Scientist: The target is a SET domain-containing protein from Pieris, possibly just one domain of it.

Target sequence: MSQFNLRKKARLSYYEIEEPNIDEYIYCSDCRDYVFEYCSIHGPLLVIPDNKVPAKTNFPSFVPRAALTIPDVFLHLAHSTIPDAGLGVFTTLTLPKNVRFGPYRGNITHTAASNYCWQIYDKNNKPSHMIDASNANKSNWMRYVNCSRHWCEQNLVAFQYRGQIYYRTIKTIPRFTELMVFYGTEFANKLKIDFRRYHKPLLFTGIFVWQ

Starting minibinder: MRELSDDELLEQVEEDLEILSRLRRESGGGGSEIFKRLMRVYLRSWRKRLRREDFERLWREYIER

Co-folded model of the target and the binder:
């Protein structure tokens, strides 16, 4: 998924596709371009951090730590609108476009052992390792965000920043709406999503070109 | 309700600011400053989506007070 978009970032200037670390750039939806750290034109972006969870030792947890990390001013867990998907993440407040969450927490692994893995790429845009959130006591709430099944359901994109995965809103999201991110074509096939219905006019996704 | 009208959006954003303002009052101490900054950034994120007069009114009501 992210590999296709990296080729389109060549507008940074002639000298430096070979040198720039795209991993250090973030997307400003108002500029429709990548910027270093923050947008100088549109100001600081809304970044919503995880809630801090107190350390608990020597006790089993009835509620996984990942669930407790949810930023509950803005979001909450509830039963997903997707049949048989269990929990999903829903907005509690209306979210504007270009809000960021993250990083996606999990164990570092080199093999995809679960459906909770995001691929991390190195400075040469080659696969490096994965972040696996299958252990709900060593991950965060982002593991509960379900995969969109159709382009109209998608309201988040995943992107890599400084070696970690973040989610970003791509549209205004009303209160009490389930957040959905696209996991990529390989995971879509594993979830048996009919990808033929996922086609979206190029203008909506901006950076994700589909045949 | 997938797409909000301008009036519907204004209503939701205003209600959200009231929620944040209530949390600010209840937080006390350093928490109040955190919510004040959050309210400023949150409302600014809507600058291009709200009508100019609505944005300016909300800014005066929630940020400048």
């Amino acid at each position: 998924m992210s590999q296709f978009n990296l080729r389109k970032k060549a507008r940074l200037s002639y000298y430096e596709i070979e040198e720039p670390n795209i991993d250090e750039y973030i997307y400003c939806s108002d500029c429709r371009d990548y910027v270093f750290e923050y947008c100088s034109i549109h100001g600081p972006l809304l970044v919503i951090p995880d809630n801090k969870v107190p350390a608990k030792t020597n006790f089993p947890s009835f509620v996984p730590r990942a669930a407790l990390t949810i930023p509950d001013v803005f979001l909450h867990l509830a039963h997903s609108t997707i049949p048989d998907a269990g929990l999903g993440v829903f907005t509690t407040l209306t979210l504007p476009k270009n809000v960021r969450f993250g990083p996606y927490r999990g164990n570092i692994t080199h093999t995809a052992a679960s459906n909770y893995c995001w691929q991390i790429y190195d400075k040469n845009n080659k696969p490096s390792h994965m972040i696996d959130a299958s252990n709900a006591n060593k991950s965060n709430w982002m593991r509960y965000v379900n995969c969109s099944r159709h382009w109209c359901e998608q309201n988040l994109v995943a992107f890599q920043y400084r070696g970690q995965i973040y989610y970003r809103t791509i549209k205004t999201i009303p209160r009490f709406t389930e957040l959905m991110v696209f996991y990529g074509t390989e995971f879509a096939n594993k979830l048996k999503i009919d990808f033929r219905r996922y086609h979206k006019p190029l203008l909506f996704t901006g950076i994700f070109v589909w045949q | 309700m997938r797409e909000l009208s301008d009036d519907e959006l204004l209503e939701q954003v205003e209600e959200d600011l009231e929620i944040l303002s209530r949390l600010r009052r209840e937080s006390g101490g350093g928490g109040s400053e955190i919510f004040k900054r959050l309210m400023r950034v949150y409302l600014r994120s809507w600058r291009k989506r709200l009508r100019r007069e609505d944005f300016e009114r909300l800014w005066r009501e929630y940020i400048e007070r």

Colleague: All structures and binding changes here are computed predictions, not measurements.

Scientist: What does W46Y, in the binder's second helix, do?

Colleague: It is predicted to be severely damaging. W46 rests against the target's T94, L95, P96 and T172, and with tyrosine the binder has no reliable placement. The new hydroxyl may be poorly accommodated on this largely nonpolar patch.

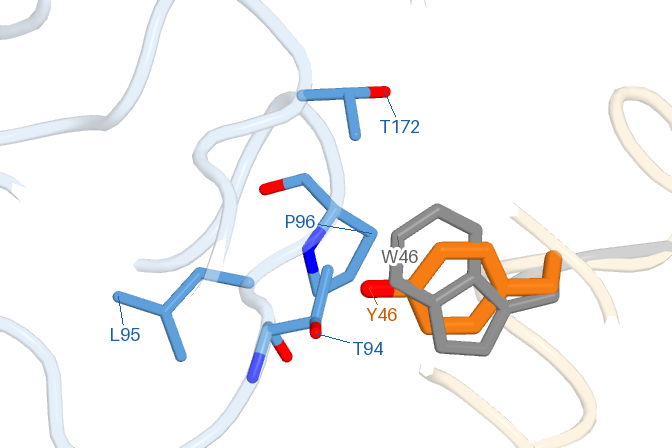
W46Y overlaid on the earlier pose near T94, L95, P96 and T172, with the old side chain gray, the new one orange and target residues blue. The close-ups each come from a single predicted structure, whose polar contacts are dashed; only those that persist from model to model count as bonds in the text.

Scientist: What about Q12A+L38T+Y42F?

Colleague: The calculation disfavors it. Q12, in the first helix, hydrogen-bonds to the target's T94 and lies against R175. In the second helix, L38 and Y42 both touch the target's F74, and Y42 hydrogen-bonds to the T94 backbone. The edits remove two hydrogen-bonding groups and shrink a hydrophobic side chain. The pose becomes uncertain, and no single edit can be blamed.

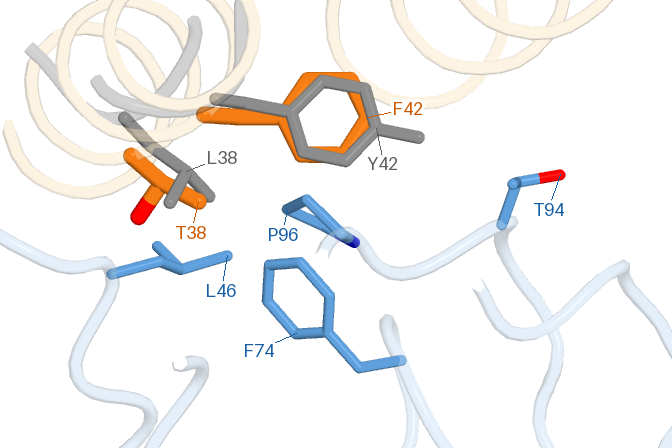
Y42F and L38T beside the target's L46, F74, T94 and P96.

Scientist: And W46F?

Colleague: This edit is strongly favored by the calculation, so it enters the working design. Phenylalanine keeps the contacts with the target's T94, L95 and P96, while giving up T172. A compact, wholly nonpolar ring probably fits better than tryptophan, without the hydroxyl that tyrosine brings.

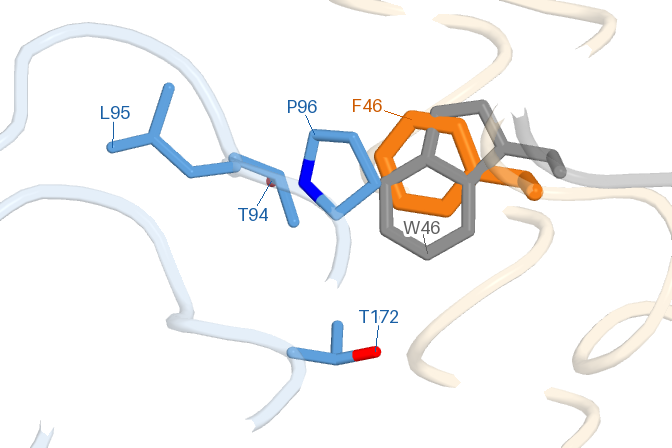
W46F with the target's T94, L95, P96 and T172.

Scientist: How does L4E+L9N+Q12E fare?

Colleague: It is predicted to be very damaging, and leaves no dependable pose. In the working design, L4 in the opening loop leans on the target's P174, L9 grazes T94 and T172, and Q12 hydrogen-bonds to T94 and the R175 backbone. Making both leucines polar could cost packing, and glutamate lacks glutamine's hydrogen-bond donor. Any of these might matter.

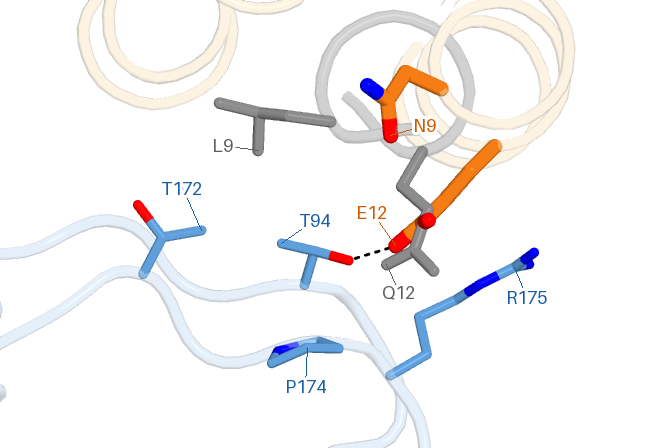
Q12E and L9N near the target's T94, T172, P174 and R175.

Scientist: What happens with I19Y+R44E?

Colleague: That pair is disfavored. I19, in the first helix, sits against the target's L93. Tyrosine keeps that contact, reaches V73 and hydrogen-bonds to its backbone. The binder's Y42 meanwhile trades the target's F74 for L93, and position 44 loses a faint contact with the target's P44. The rearrangement or the charge reversal could be responsible, but an extra hydrogen bond evidently doesn't guarantee a better prediction.

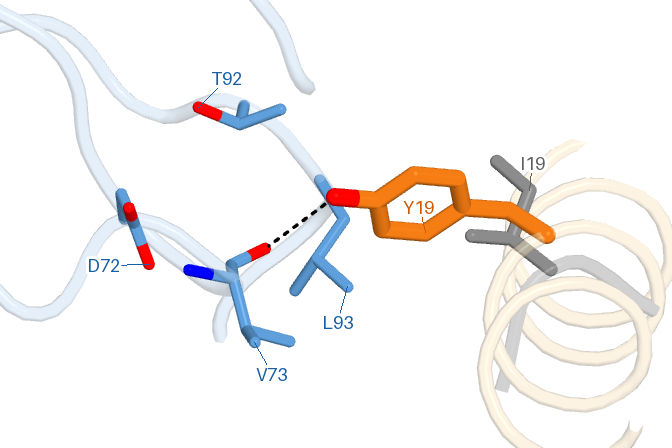
I19Y among the target's D72, V73, T92 and L93.

Scientist: And Y42F by itself?

Colleague: The calculation strongly disfavors it, and cannot place the binder with confidence. Only the hydroxyl is removed, the group that hydrogen-bonds to the target's T94 backbone. That suggests the bond is an anchor, and that a ring able to pack on F74 is not enough.

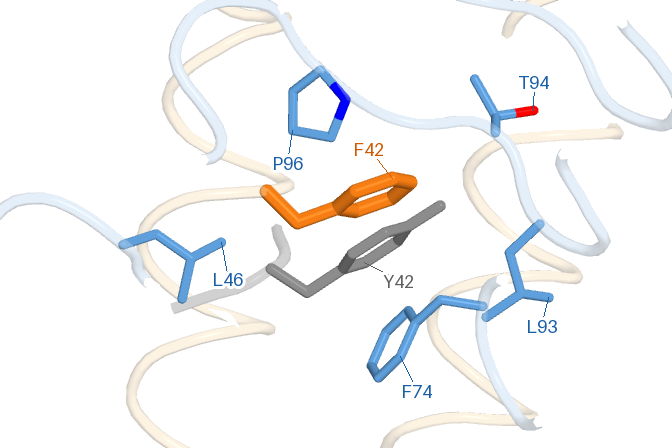
Y42F with the target's L46, F74, L93, T94 and P96.

Scientist: What does F46H do?

Colleague: Histidine is predicted to be highly damaging. The F46 contacts with the target's T94, L95 and P96 give way to an unsettled pose. Like tyrosine, histidine is more polar than phenylalanine, so this spot seems to need hydrophobicity as well as a flat ring.

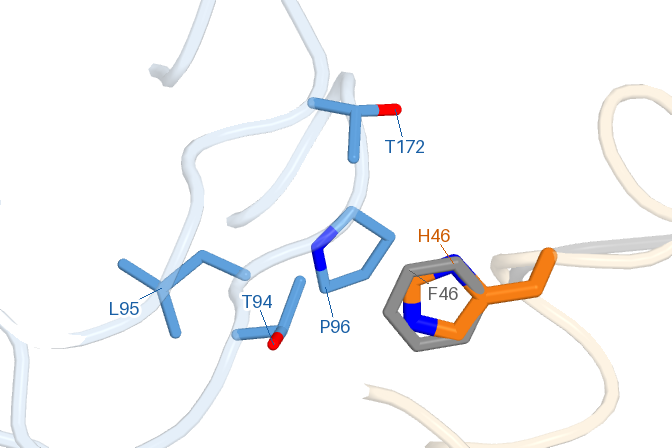
F46H overlaid on the earlier pose, by the target's T94, L95, P96 and T172.

Scientist: How about Q12R+V41Y+R47D?

Colleague: This mutant is heavily disfavored, with no trustworthy pose. Q12 has its bonds to the target's T94 and R175, V41 in the second helix touches the target's L46, and R47 in the following loop brushes the target's H42. Arginine at 12 might be repelled by R175, and tyrosine at 41 might be too bulky, but neither effect can be separated from the charge reversal at 47.

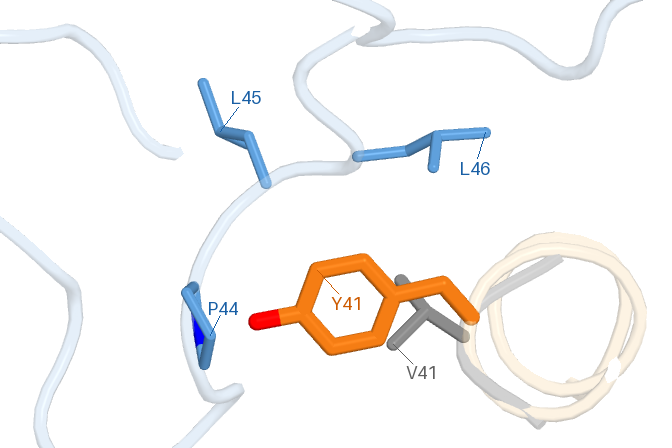
V41Y overlaid on the earlier pose, near the target's P44, L45 and L46.

Scientist: What about D16E, in the first helix?

Colleague: It is predicted to be severely damaging. D16 touches the target's L93, hydrogen-bonds to both the side chain and backbone of T94, and forms a salt bridge with R175. Glutamate keeps the charge, yet no convincing pose emerges. Its extra carbon probably moves the carboxylate out of register with those partners.

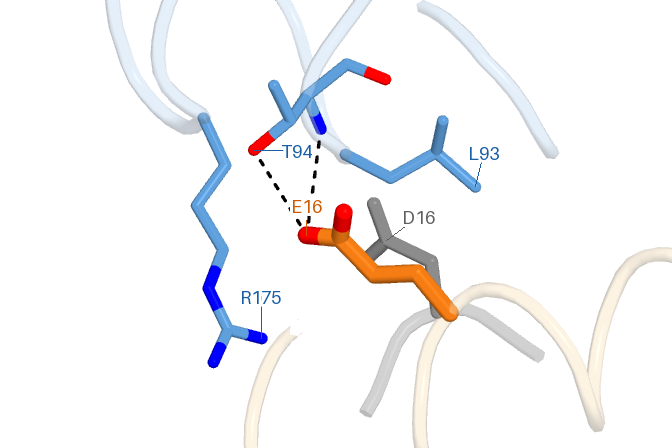
D16E beside the target's L93, T94 and R175.

Scientist: And I34K+K48G?

Colleague: The pair is predicted to be advantageous and joins F46 in the working design. Position 34, in the second helix, has no lasting target contact before or after. Glycine at loop position 48 drops a marginal contact with the target's D30, and the binder's M1 loses contact with the target's K171. These contacts don't explain the gain.

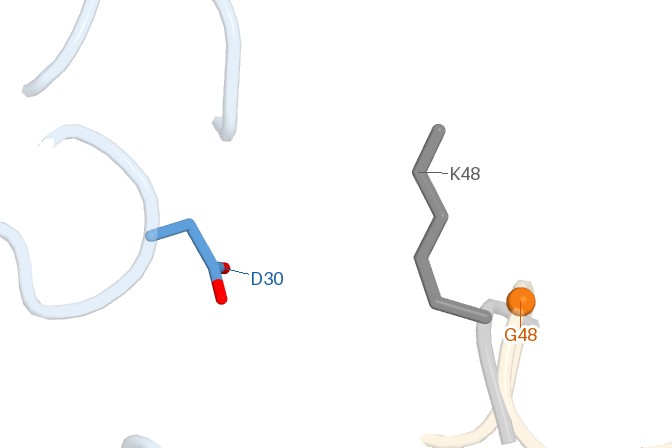
K48G and the target's D30.

Scientist: What comes of D16N+L20G?

Colleague: The calculation disfavors it sharply, and the placement becomes unreliable. Asparagine keeps the length of D16 but lacks the charge for a salt bridge with the target's R175. Glycine removes the L20 side chain from the target's L93 and may loosen the first helix. Either could account for the loss.

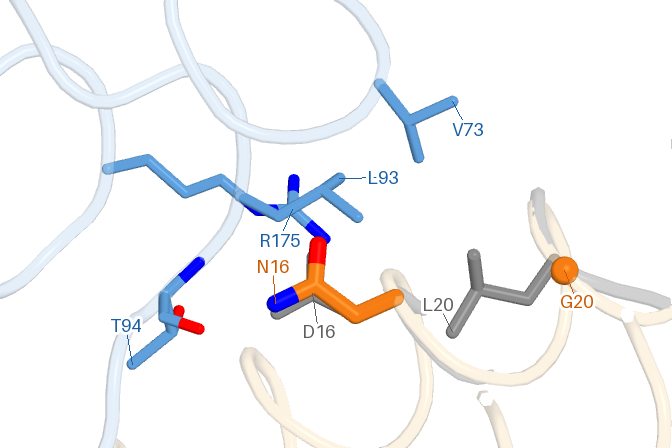
D16N and L20G overlaid on the earlier pose, with the target's V73, L93, T94 and R175.

Scientist: How does L38I do?

Colleague: It is predicted to be very damaging. Both side chains contact the target's F74, so the contacts offer no explanation. Isoleucine branches closer to the backbone, which may suit the helix or the local fit less well.

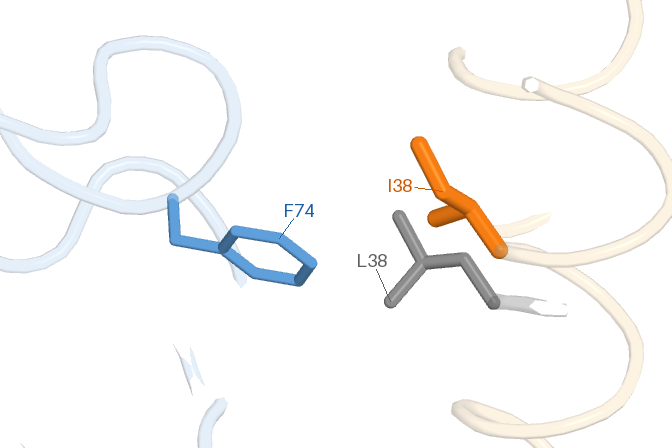
L38I against the target's F74.

Scientist: And L4K+L9G+I19L?

Colleague: That combination is strongly disfavored and yields no clear pose. Lysine puts a charge where L4 meets the target's P174, glycine strips away the side chain that skims T94 and T172, and leucine reshapes the contact with L93. Both mutants that replace L4 and L9 fare badly in the prediction, though neither isolates them.

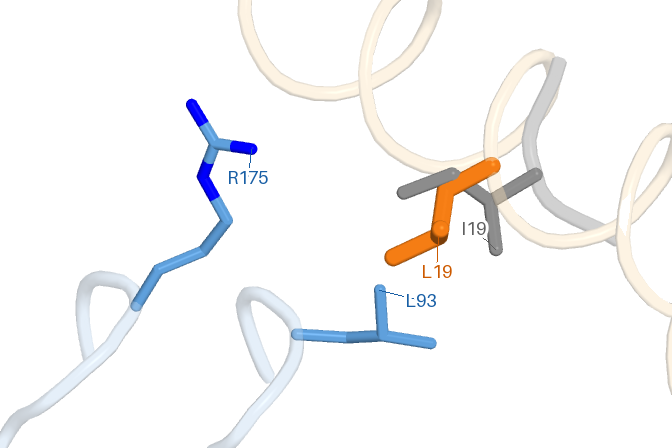
I19L near the target's L93 and R175.

Scientist: What about M1Q+Y42W+E64A?

Colleague: It is predicted to be tolerated, with essentially no change, so the working design stays as it is. Tryptophan keeps the contact with the target's F74 and the hydrogen bond to the T94 backbone, and adds packing on L46 and T94. Its ring NH can donate a hydrogen bond, which phenylalanine cannot, supporting the idea that position 42 needs a donor. The binder's D16 also gains packing on the target's R175. Position 1 stays against the target's T177, and position 64, in the third helix, makes no stable contact either way.

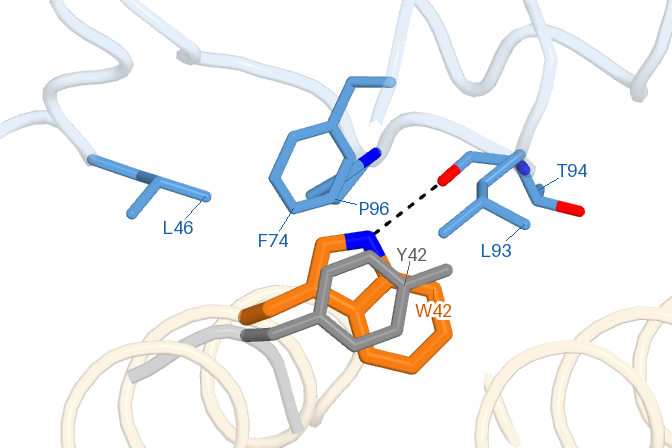
Y42W with the target's L46, F74, L93, T94 and P96.

Scientist: And M1Q+G30E+R44A?

Colleague: The calculation favors this mutant, and it becomes the working design. M1 rests on the target's T177, whereas glutamine only skims C152, E153, T177 and E178. Positions 30 and 44 have no persistent target contact before or after, so the interface gives no clear reason. Replacing glycine at 30 and introducing alanine at 44 might steady the second helix, but no edit can take the credit alone.

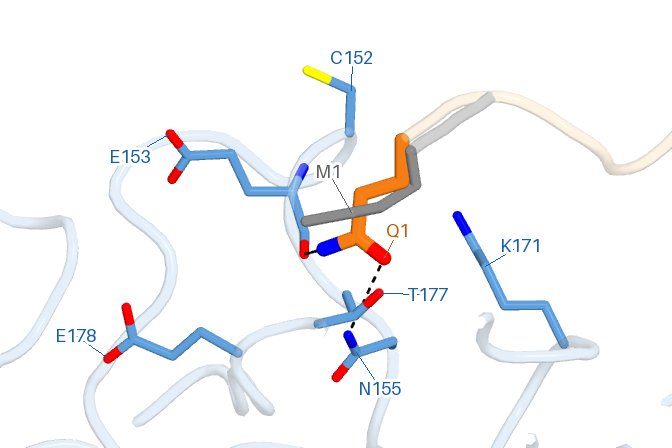
M1Q near the target's C152, E153, N155, K171, T177 and E178.

Scientist: Which design comes out best overall?

Colleague: That one, carrying M1Q+G30E+I34K+R44A+F46 in place of the original residues, along with K48G. It is predicted to be far better than the start, with a confidently modelled interface.

Final sequence: QRELSDDELLEQVEEDLEILSRLRRESGGEGSEKFKRLMRVYLASFRGRLRREDFERLWREYIER

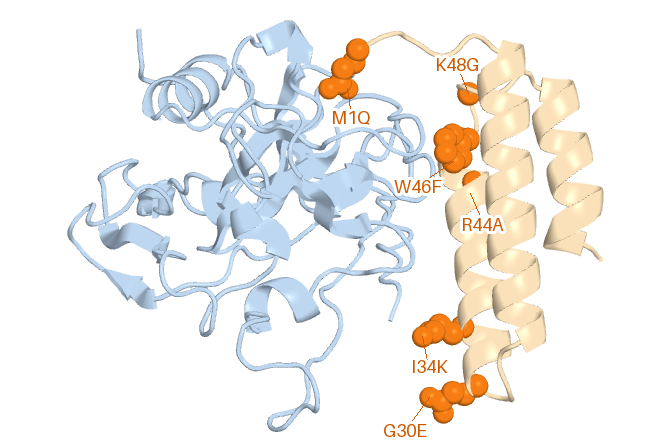
The whole final complex, with the target pale blue, the binder pale orange and side chains that differ from the start as orange spheres.

Scientist: So what does this target want from a binder?

Colleague: The predictions favor two helices gripping the target's loop from L93 to P96. On the first, D16 supplies a short acidic side chain for the target's T94 and R175. Q12 hydrogen-bonds to those same residues, E15 adds a salt bridge to R175, and hydrophobic I19 and L20 cover L93. Just ahead of that helix, L4 rests on the target's P174.

On the second helix, they favor leucine at 38 against the target's F74, an aromatic hydrogen-bond donor at 42 for the T94 backbone, and phenylalanine at 46 against T94, L95 and P96. In the final model, the binder's K34, F35, R37, L38 and V41 also pack on the target's tail at F208, W210 and Q211, though what that contributes is untested.

The calculation argues against tyrosine or histidine at 46, losing the donor at 42, lengthening D16 and swapping L38 for isoleucine. At these positions, even a conservative edit can carry a large predicted cost.